User: The target is 8-oxo-dGTP diphosphatase from a Bacteroidales bacterium: MSAILRVTCAVIYDQGRVFAARRGPSGQQALKWEFPGGKIEAGETEEECLHRELAEELQMKVHIIARLQSFVHDYPGFTIELLPFFCRLLKPGHLALEHTNTGWFTPVELMGLDWAEADVALMEYVVMGLL

The starting design is an 89-residue minibinder: QTVIERLNELLAAFAKLSRKKNYTKKDVEELIRLFKRFVKSNPEFKKELDELVDKYDKQAHDEKDYNKFFNALQKFFVRAAFKILLEND

Co-folded model of the target and the binder:
């Protein structure tokens, strides 16, 4: 039976654009685009995890507007349950500490990125909502 | 209860209804009921929903049609939901 990893992520919106970040060169789904976030640690709420991961990875602070529906993706040997939050950025700017690239993309531009497999359904959902 | 809290409840209810590969007449009608309640609180979307429901009433005859209309209703709701999220951030 595969392990289920509960992973938060942020759909950060600003003036018609959504933030996306490109994973580093190592590990599963290396160099793919994703919505930033990370695995929930013991004793954390989903919201606490999201804020911690954004601070650690990007030095970002966000206001959480809503919890979007979850998306489940099966990889060989484990399953991701993606737990997304629709957010706005509280302060402009960021510092990518773990990602190789970051950017702000229109919904059309999002569809052109090379997404990590677990993020594709969420990206499609977000594009559907914003177009 | 705030607009966003009500919307989050509707997003959760919608997610539960949208788990299938194939949808029945009952599934489509349950979704229509959900969205009729949604437009009572969000009347700017009523005309679009009414047009979809009218098409459904006239054109839905078999299982292929029920999938088609479920997907159309999904697109309507996701778009409406994001519009509300953007207006109420």
């Amino acid at each position: 039976m595969s392990a289920i990893l509960r992973v938060t992520c942020a759909v950060i919106y600003d003036q018609g654009r959504v933030f996306a970040a490109r994973r580093g060169p190592s590990g599963q789904q290396a160099l793919k685009w994703e919505f930033p976030g990370g695995k929930i640690e013991a004793g954390e709420t989903e919201e606490e995890c999201l804020h911690r991961e954004l601070a650690e990875e990007l030095q970002m602070k966000v206001h959480i507007i809503a919890r979007l529906q979850s998306f489940v993706h099966d990889y060989p040997g484990f399953t991701i349950e993606l737990l997304p939050f629709f957010c706005r950025l509280l302060k402009p700017g960021h510092l990518a500490l773990e990602h190789t690239n970051t950017g702000w993309f229109t919904p059309v531009e999002l569809m052109g990125l090379d997404w990590a497999e677990a993020d594709v359904a969420l990206m499609e959902y977000v594009v559907m909502g914003l177009l | 209860q705030t607009v966003i809290e009500r919307l989050n409840e509707l997003l959760a209810a919608f997610a539960k209804l949208s788990r299938k590969k194939n949808y029945t007449k009952k599934d489509v009608e349950e979704l229509i009921r959900l969205f009729k309640r949604f437009v009572k609180s969000n009347p700017e979307f009523k005309k679009e929903l009414d047009e979809l429901v009218d098409k459904y009433d006239k054109q839905a005859h078999d299982e292929k049609d029920y999938n088609k209309f479920f997907n159309a209703l999904q697109k309507f709701f996701v778009r409406a939901a994001f519009k509300i999220l953007l207006e109420n951030d």

Where do they meet?

Advisor: Binder helices 1 and 4 form the interface. On helix 1, N8 meets target A66 and A15 meets target Q69. On helix 4, K75, V78, F82, L85 and L86 cover a largely hydrophobic target surface that includes strand residues Y13 and F86 and helical residues Y125, M128 and L130. The binder's terminal D89 rests against target I65 and R88. All structures and binding effects here are inferred by computation, not measured.

User: What does N8I+L85M do?

Advisor: It is predicted to be harmless but no help, so the starting sequence remains the working design. Binder M85 keeps target F86 and also reaches I65, A66 and L68, while D89 gains a hydrogen bond to target H63. However, binder positions 8 and 15 lose their contacts, so gains and losses may cancel.

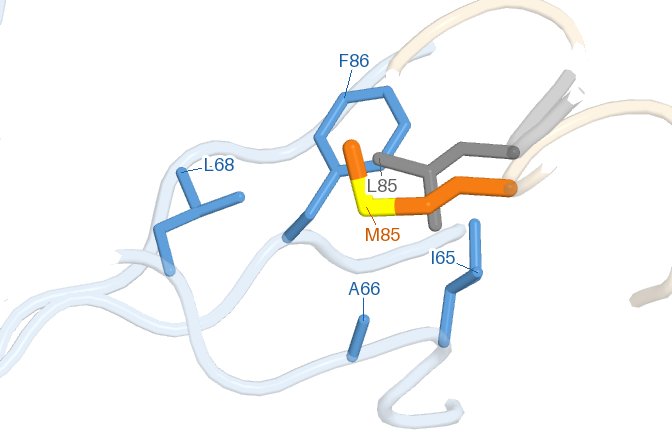
L85M beside target I65, A66, L68 and F86, with the old side chain gray, the new one orange and target residues blue. Only one of the repeated predictions is pictured each time, with dashes for its possible hydrogen bonds; the description keeps to bonds found in a majority of the models.

User: And N22T+Q74F?

Advisor: This mutant scores below the working design. Binder loop position 22 stays out of the interface, while F74 lies against target Y125 and M128, where glutamine only grazed M128. The added contact does not explain the decline, and neither substitution can be singled out.

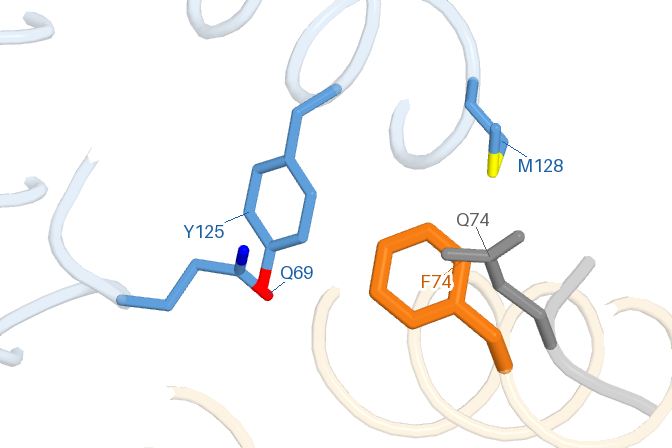
Q74F with target Q69, Y125 and M128.

User: What about L86F in the binder?

Advisor: Computed binding goes down sharply, and the binder can no longer be placed reliably. Its leucine sat against target Y13 and F86, where a larger, rigid ring may not fit.

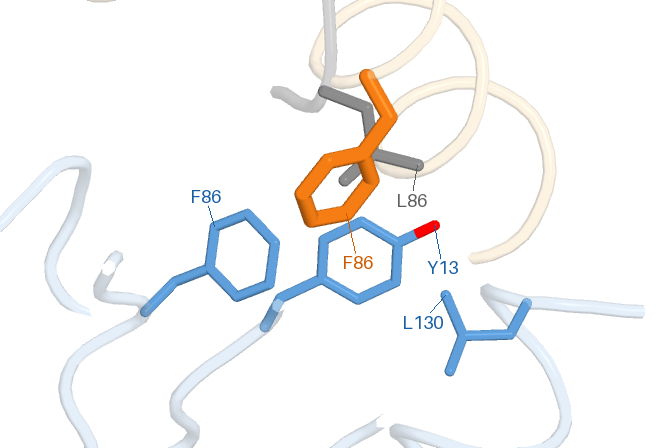
Binder L86F with target Y13, F86 and L130.

User: How does I4N fare?

Advisor: It is predicted to bind worse. Either side chain on helix 1 only brushes target I65, and binder L85 gains contact with that residue, so the contacts offer no clear cause.

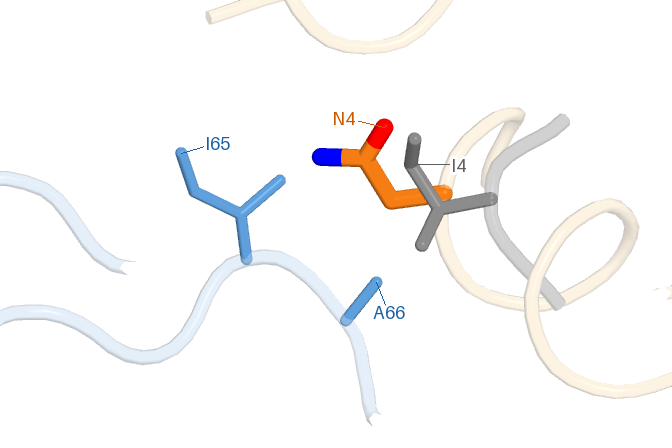
I4N near target I65 and A66.

User: What happens with K83A?

Advisor: Computed binding goes down. Neither lysine nor alanine at this helix 4 position consistently touches the target, so the effect may be indirect.

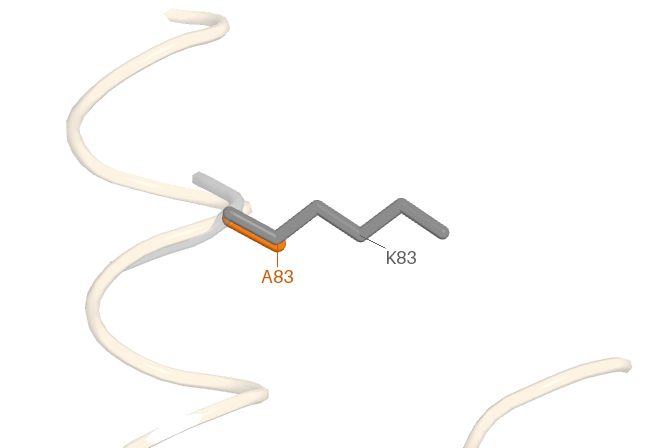
K83A, with no target residue close enough to show.

User: And I4F+F82N?

Advisor: The modelled interface deteriorates severely, leaving no dependable arrangement of the complex. Binder I4 was peripheral, but F82 nestled among target L68, F86, Y125, G129 and L130. A small polar amide on that hydrophobic patch is a plausible cause, though the pair does not isolate it.

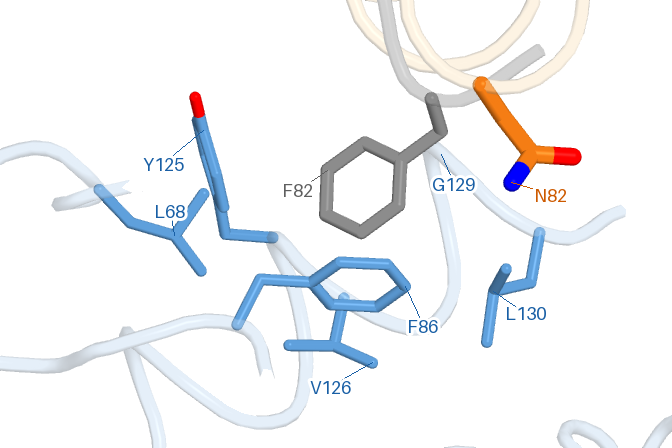
F82N, overlaid on the earlier design's pose, among target L68, F86, Y125, V126, G129 and L130.

User: What does A15L do?

Advisor: It is predicted to be harmful. Leucine on helix 1 meets target Q69 just as alanine did, finding no new partner. Extra hydrophobic bulk may be a poor match for this polar loop residue.

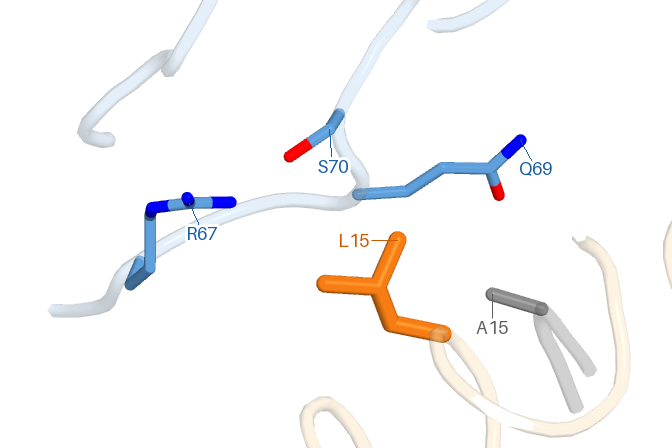
A15L with target R67, Q69 and S70.

User: How about N8Q?

Advisor: The modelled interface improves, and this mutant becomes the working design. Binder Q8 keeps target A66, adds contact with R67 and hydrogen-bonds to the R67 backbone. Glutamine's extra methylene probably lets its amide reach the target strand. Elsewhere, binder I4 settles against target A66 and Q74 against target M128, while F82 loses target L68.

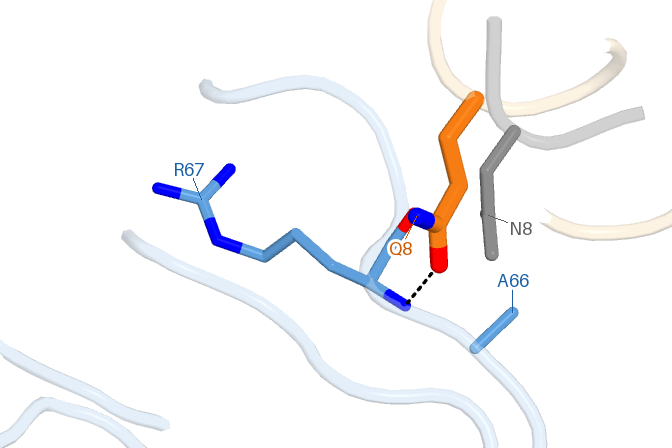
N8Q beside target A66 and R67.

User: What does Q74F do on that background?

Advisor: It scores far below the working design. Binder position 74 trades target M128 for Y125, and although F82 regains target L68, Q8 loses its hydrogen bond. A change on helix 4 that reaches helix 1 suggests the ring shifts how the binder sits.

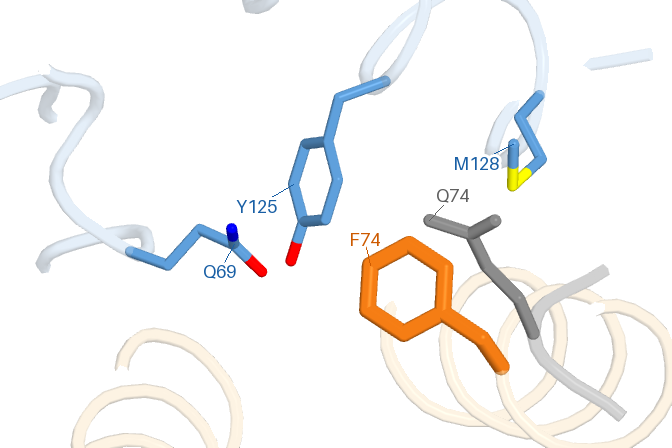
Q74F near target Q69, Y125 and M128.

User: And I4L?

Advisor: This mutant is predicted to bind worse. Isoleucine rested on target A66, whereas leucine merely skims I65. Both are hydrophobic and equal in size, so the branching of the side chain may matter here.

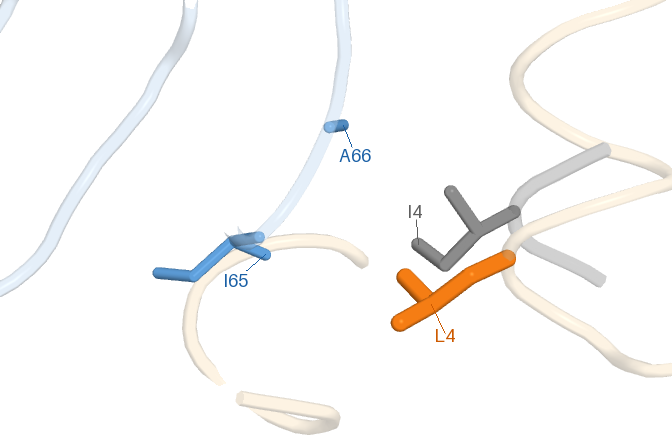
I4L with target I65 and A66.

User: What about R79K?

Advisor: Computed binding goes up, so R79K joins N8Q in the working design. Arginine on helix 4 had only glancing contact with target M128 and G129, while lysine hydrogen-bonds to the backbone of L131, the last residue of the target chain. Its compact charged tip may fit there more easily. Binder I4 also gains target I65.

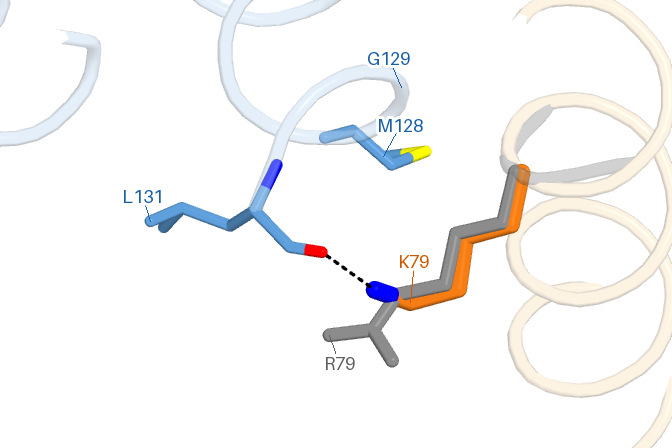
R79K with target M128, G129 and L131.

User: How does K75R compare?

Advisor: It scores about level with the working design and is not adopted. Both long, positively charged side chains lean on target M128, apparently to similar effect.

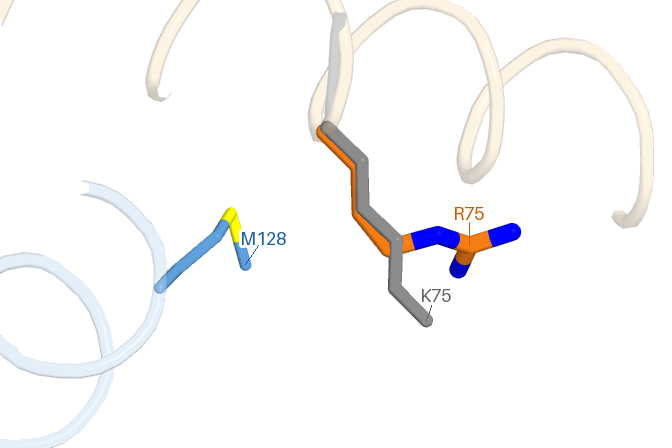
K75R beside target M128.

User: And K75R+D89S?

Advisor: The pair is predicted to be helpful, and both substitutions enter the working design. Binder S89 keeps aspartate's contact with target I65, while R75 now only grazes target M128, so the contacts do not explain the gain. Since K75R alone was neutral, removing the negative side chain at 89 probably matters, either by itself or together with R75.

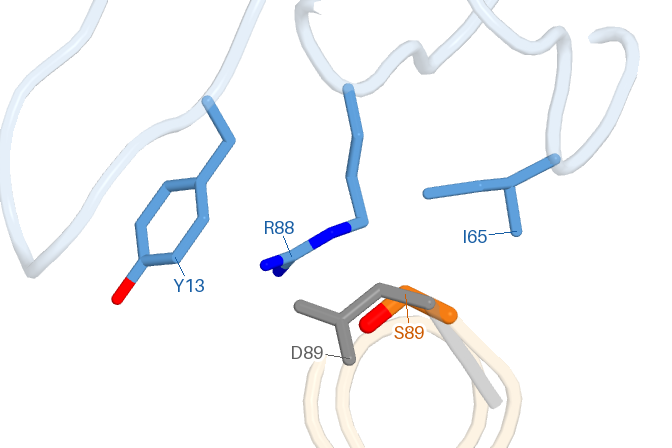
D89S with target Y13, I65 and R88.

User: What happens with Q1M+L11E?

Advisor: The modelled interface deteriorates greatly. Binder position 1 has no lasting contact either way. On helix 1, E11 keeps leucine's contact with target L68 and adds Q69, hydrogen-bonding to its backbone. However, binder I4 and Q8 both lose target A66, and Q8 loses its bond to target R67.

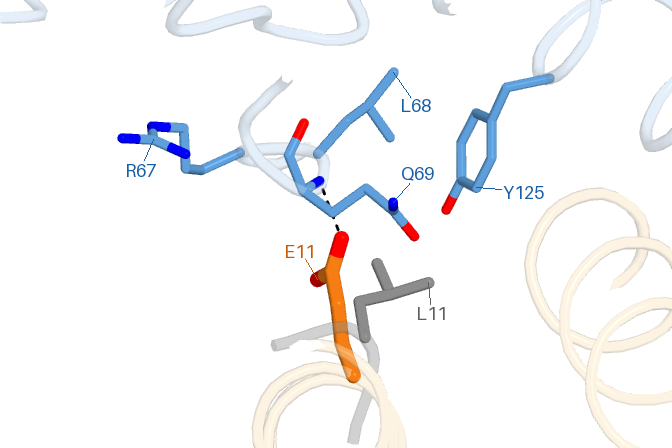
L11E with target R67, L68, Q69 and Y125.

User: And L11E alone?

Advisor: It too is predicted to bind far worse, so the drop does not require Q1M. Binder E11 bonds to the target Q69 backbone but gives up L68, and the same I4 and Q8 interactions disappear. Satisfying a charged group here may pull helix 1 away from the target strand.

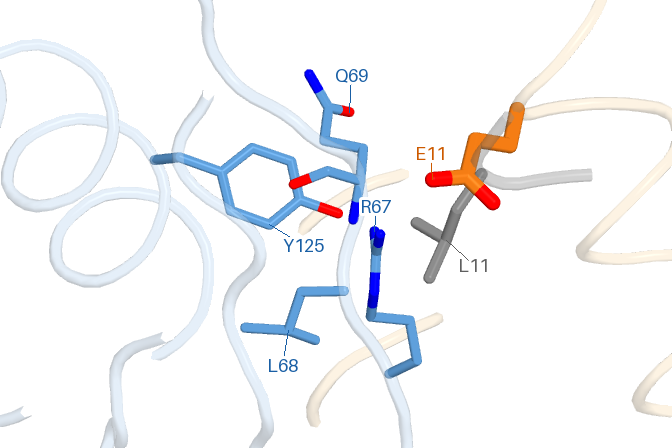
L11E beside target R67, L68, Q69 and Y125.

User: What about L11E+Q74F?

Advisor: Computed binding goes down steeply, and no trustworthy placement emerges. Binder L11 and Q74 had rested on target L68 and M128, respectively, so the pair may unsettle both helices at once.

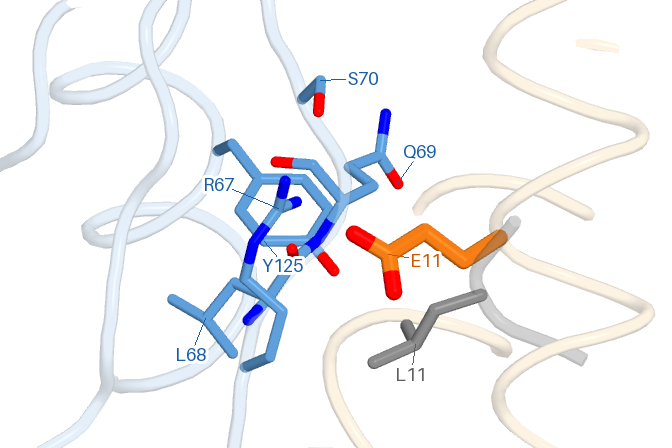
L11E, overlaid on the earlier design's pose, with target R67, L68, Q69, S70 and Y125.

User: How does Q74F alone fare in the current working design?

Advisor: It is predicted to be very harmful. Binder F74 keeps target M128 and adds Y125, but Q8 no longer lies snugly against target R67. Every mutant carrying this ring scores lower, although no single lost contact accounts for them all.

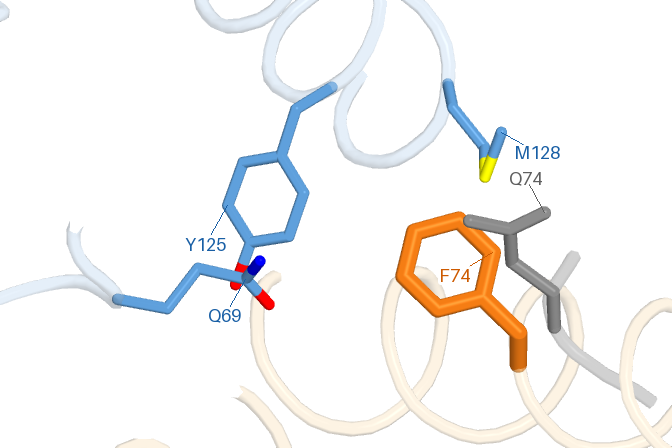
Q74F alongside target Q69, Y125 and M128.

User: What does N67R do?

Advisor: The mutant scores far below the working design. Neither residue at binder position 67 engages the target, yet farther along helix 4, Q74 loses target M128 and K79 loses its bond to target L131. The effect looks indirect, perhaps through the positioning of the helix.

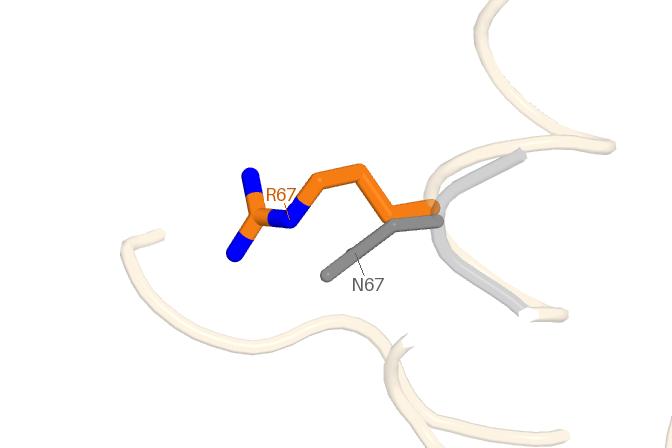
N67R, with the old binder overlaid on the new pose and no target residue close enough to show.

User: And Q8H?

Advisor: It is predicted to bind much worse. Histidine retains the contact and backbone hydrogen bond with target R67 but loses A66. Binder I4 also loses target A66 and Q74 loses target M128, while F14 gains target Q69. The hydrogen bond alone seems insufficient, and glutamine's flexible chain may supply a fit that the ring cannot.

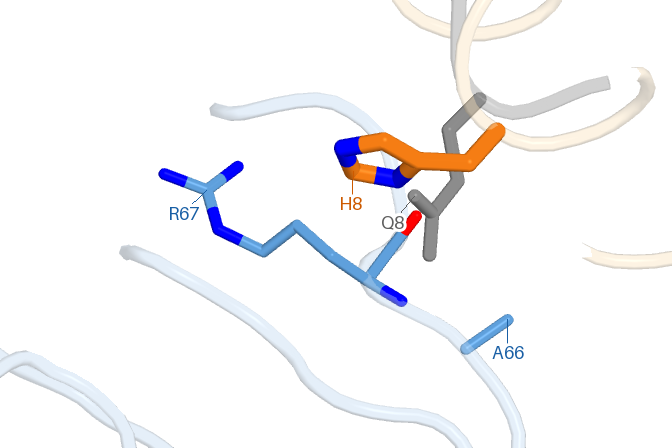
Q8H beside target A66 and R67.

User: Which design comes out best overall?

Advisor: The one carrying N8Q+K75R+R79K+D89S, which is predicted to bind far better than the start and has a confidently modelled interface. Its sequence is: QTVIERLQELLAAFAKLSRKKNYTKKDVEELIRLFKRFVKSNPEFKKELDELVDKYDKQAHDEKDYNKFFNALQRFFVKAAFKILLENS

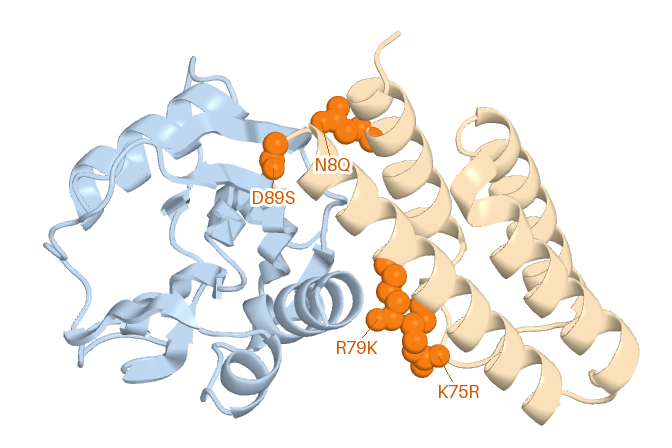
The whole final complex, with the target pale blue, the binder pale orange and side chains that differ from the start as orange spheres.

User: What does this target want from a binder?

Advisor: The predictions favor a hydrophobic face on binder helix 4. V78 covers target Y125 and M128, and the aromatic F82 sits among target F86, Y125, V126, G129 and L130. Binder L85 and L86 meet target F86, with L86 also reaching target Y13. On helix 1, they favor isoleucine at 4 against target A66, leucine at 11 against target L68, and a small alanine at 15 beside target Q69.

Around that core, they favor polar side chains that reach the target backbone: glutamine at binder position 8 for R67, and lysine at 79 for L131. Glutamine is preferred at 74, beside target M128, as is serine at 89 when paired with arginine at 75.

In the binder, they disfavor phenylalanine at 74 or 86, glutamate at 11, histidine at 8, leucine at 15, asparagine or leucine at 4, and the I4F+F82N pair. N67R and K83A are also predicted to hurt despite lying outside the contact surface. An added contact or hydrogen bond appears most useful when both helices keep their existing fit.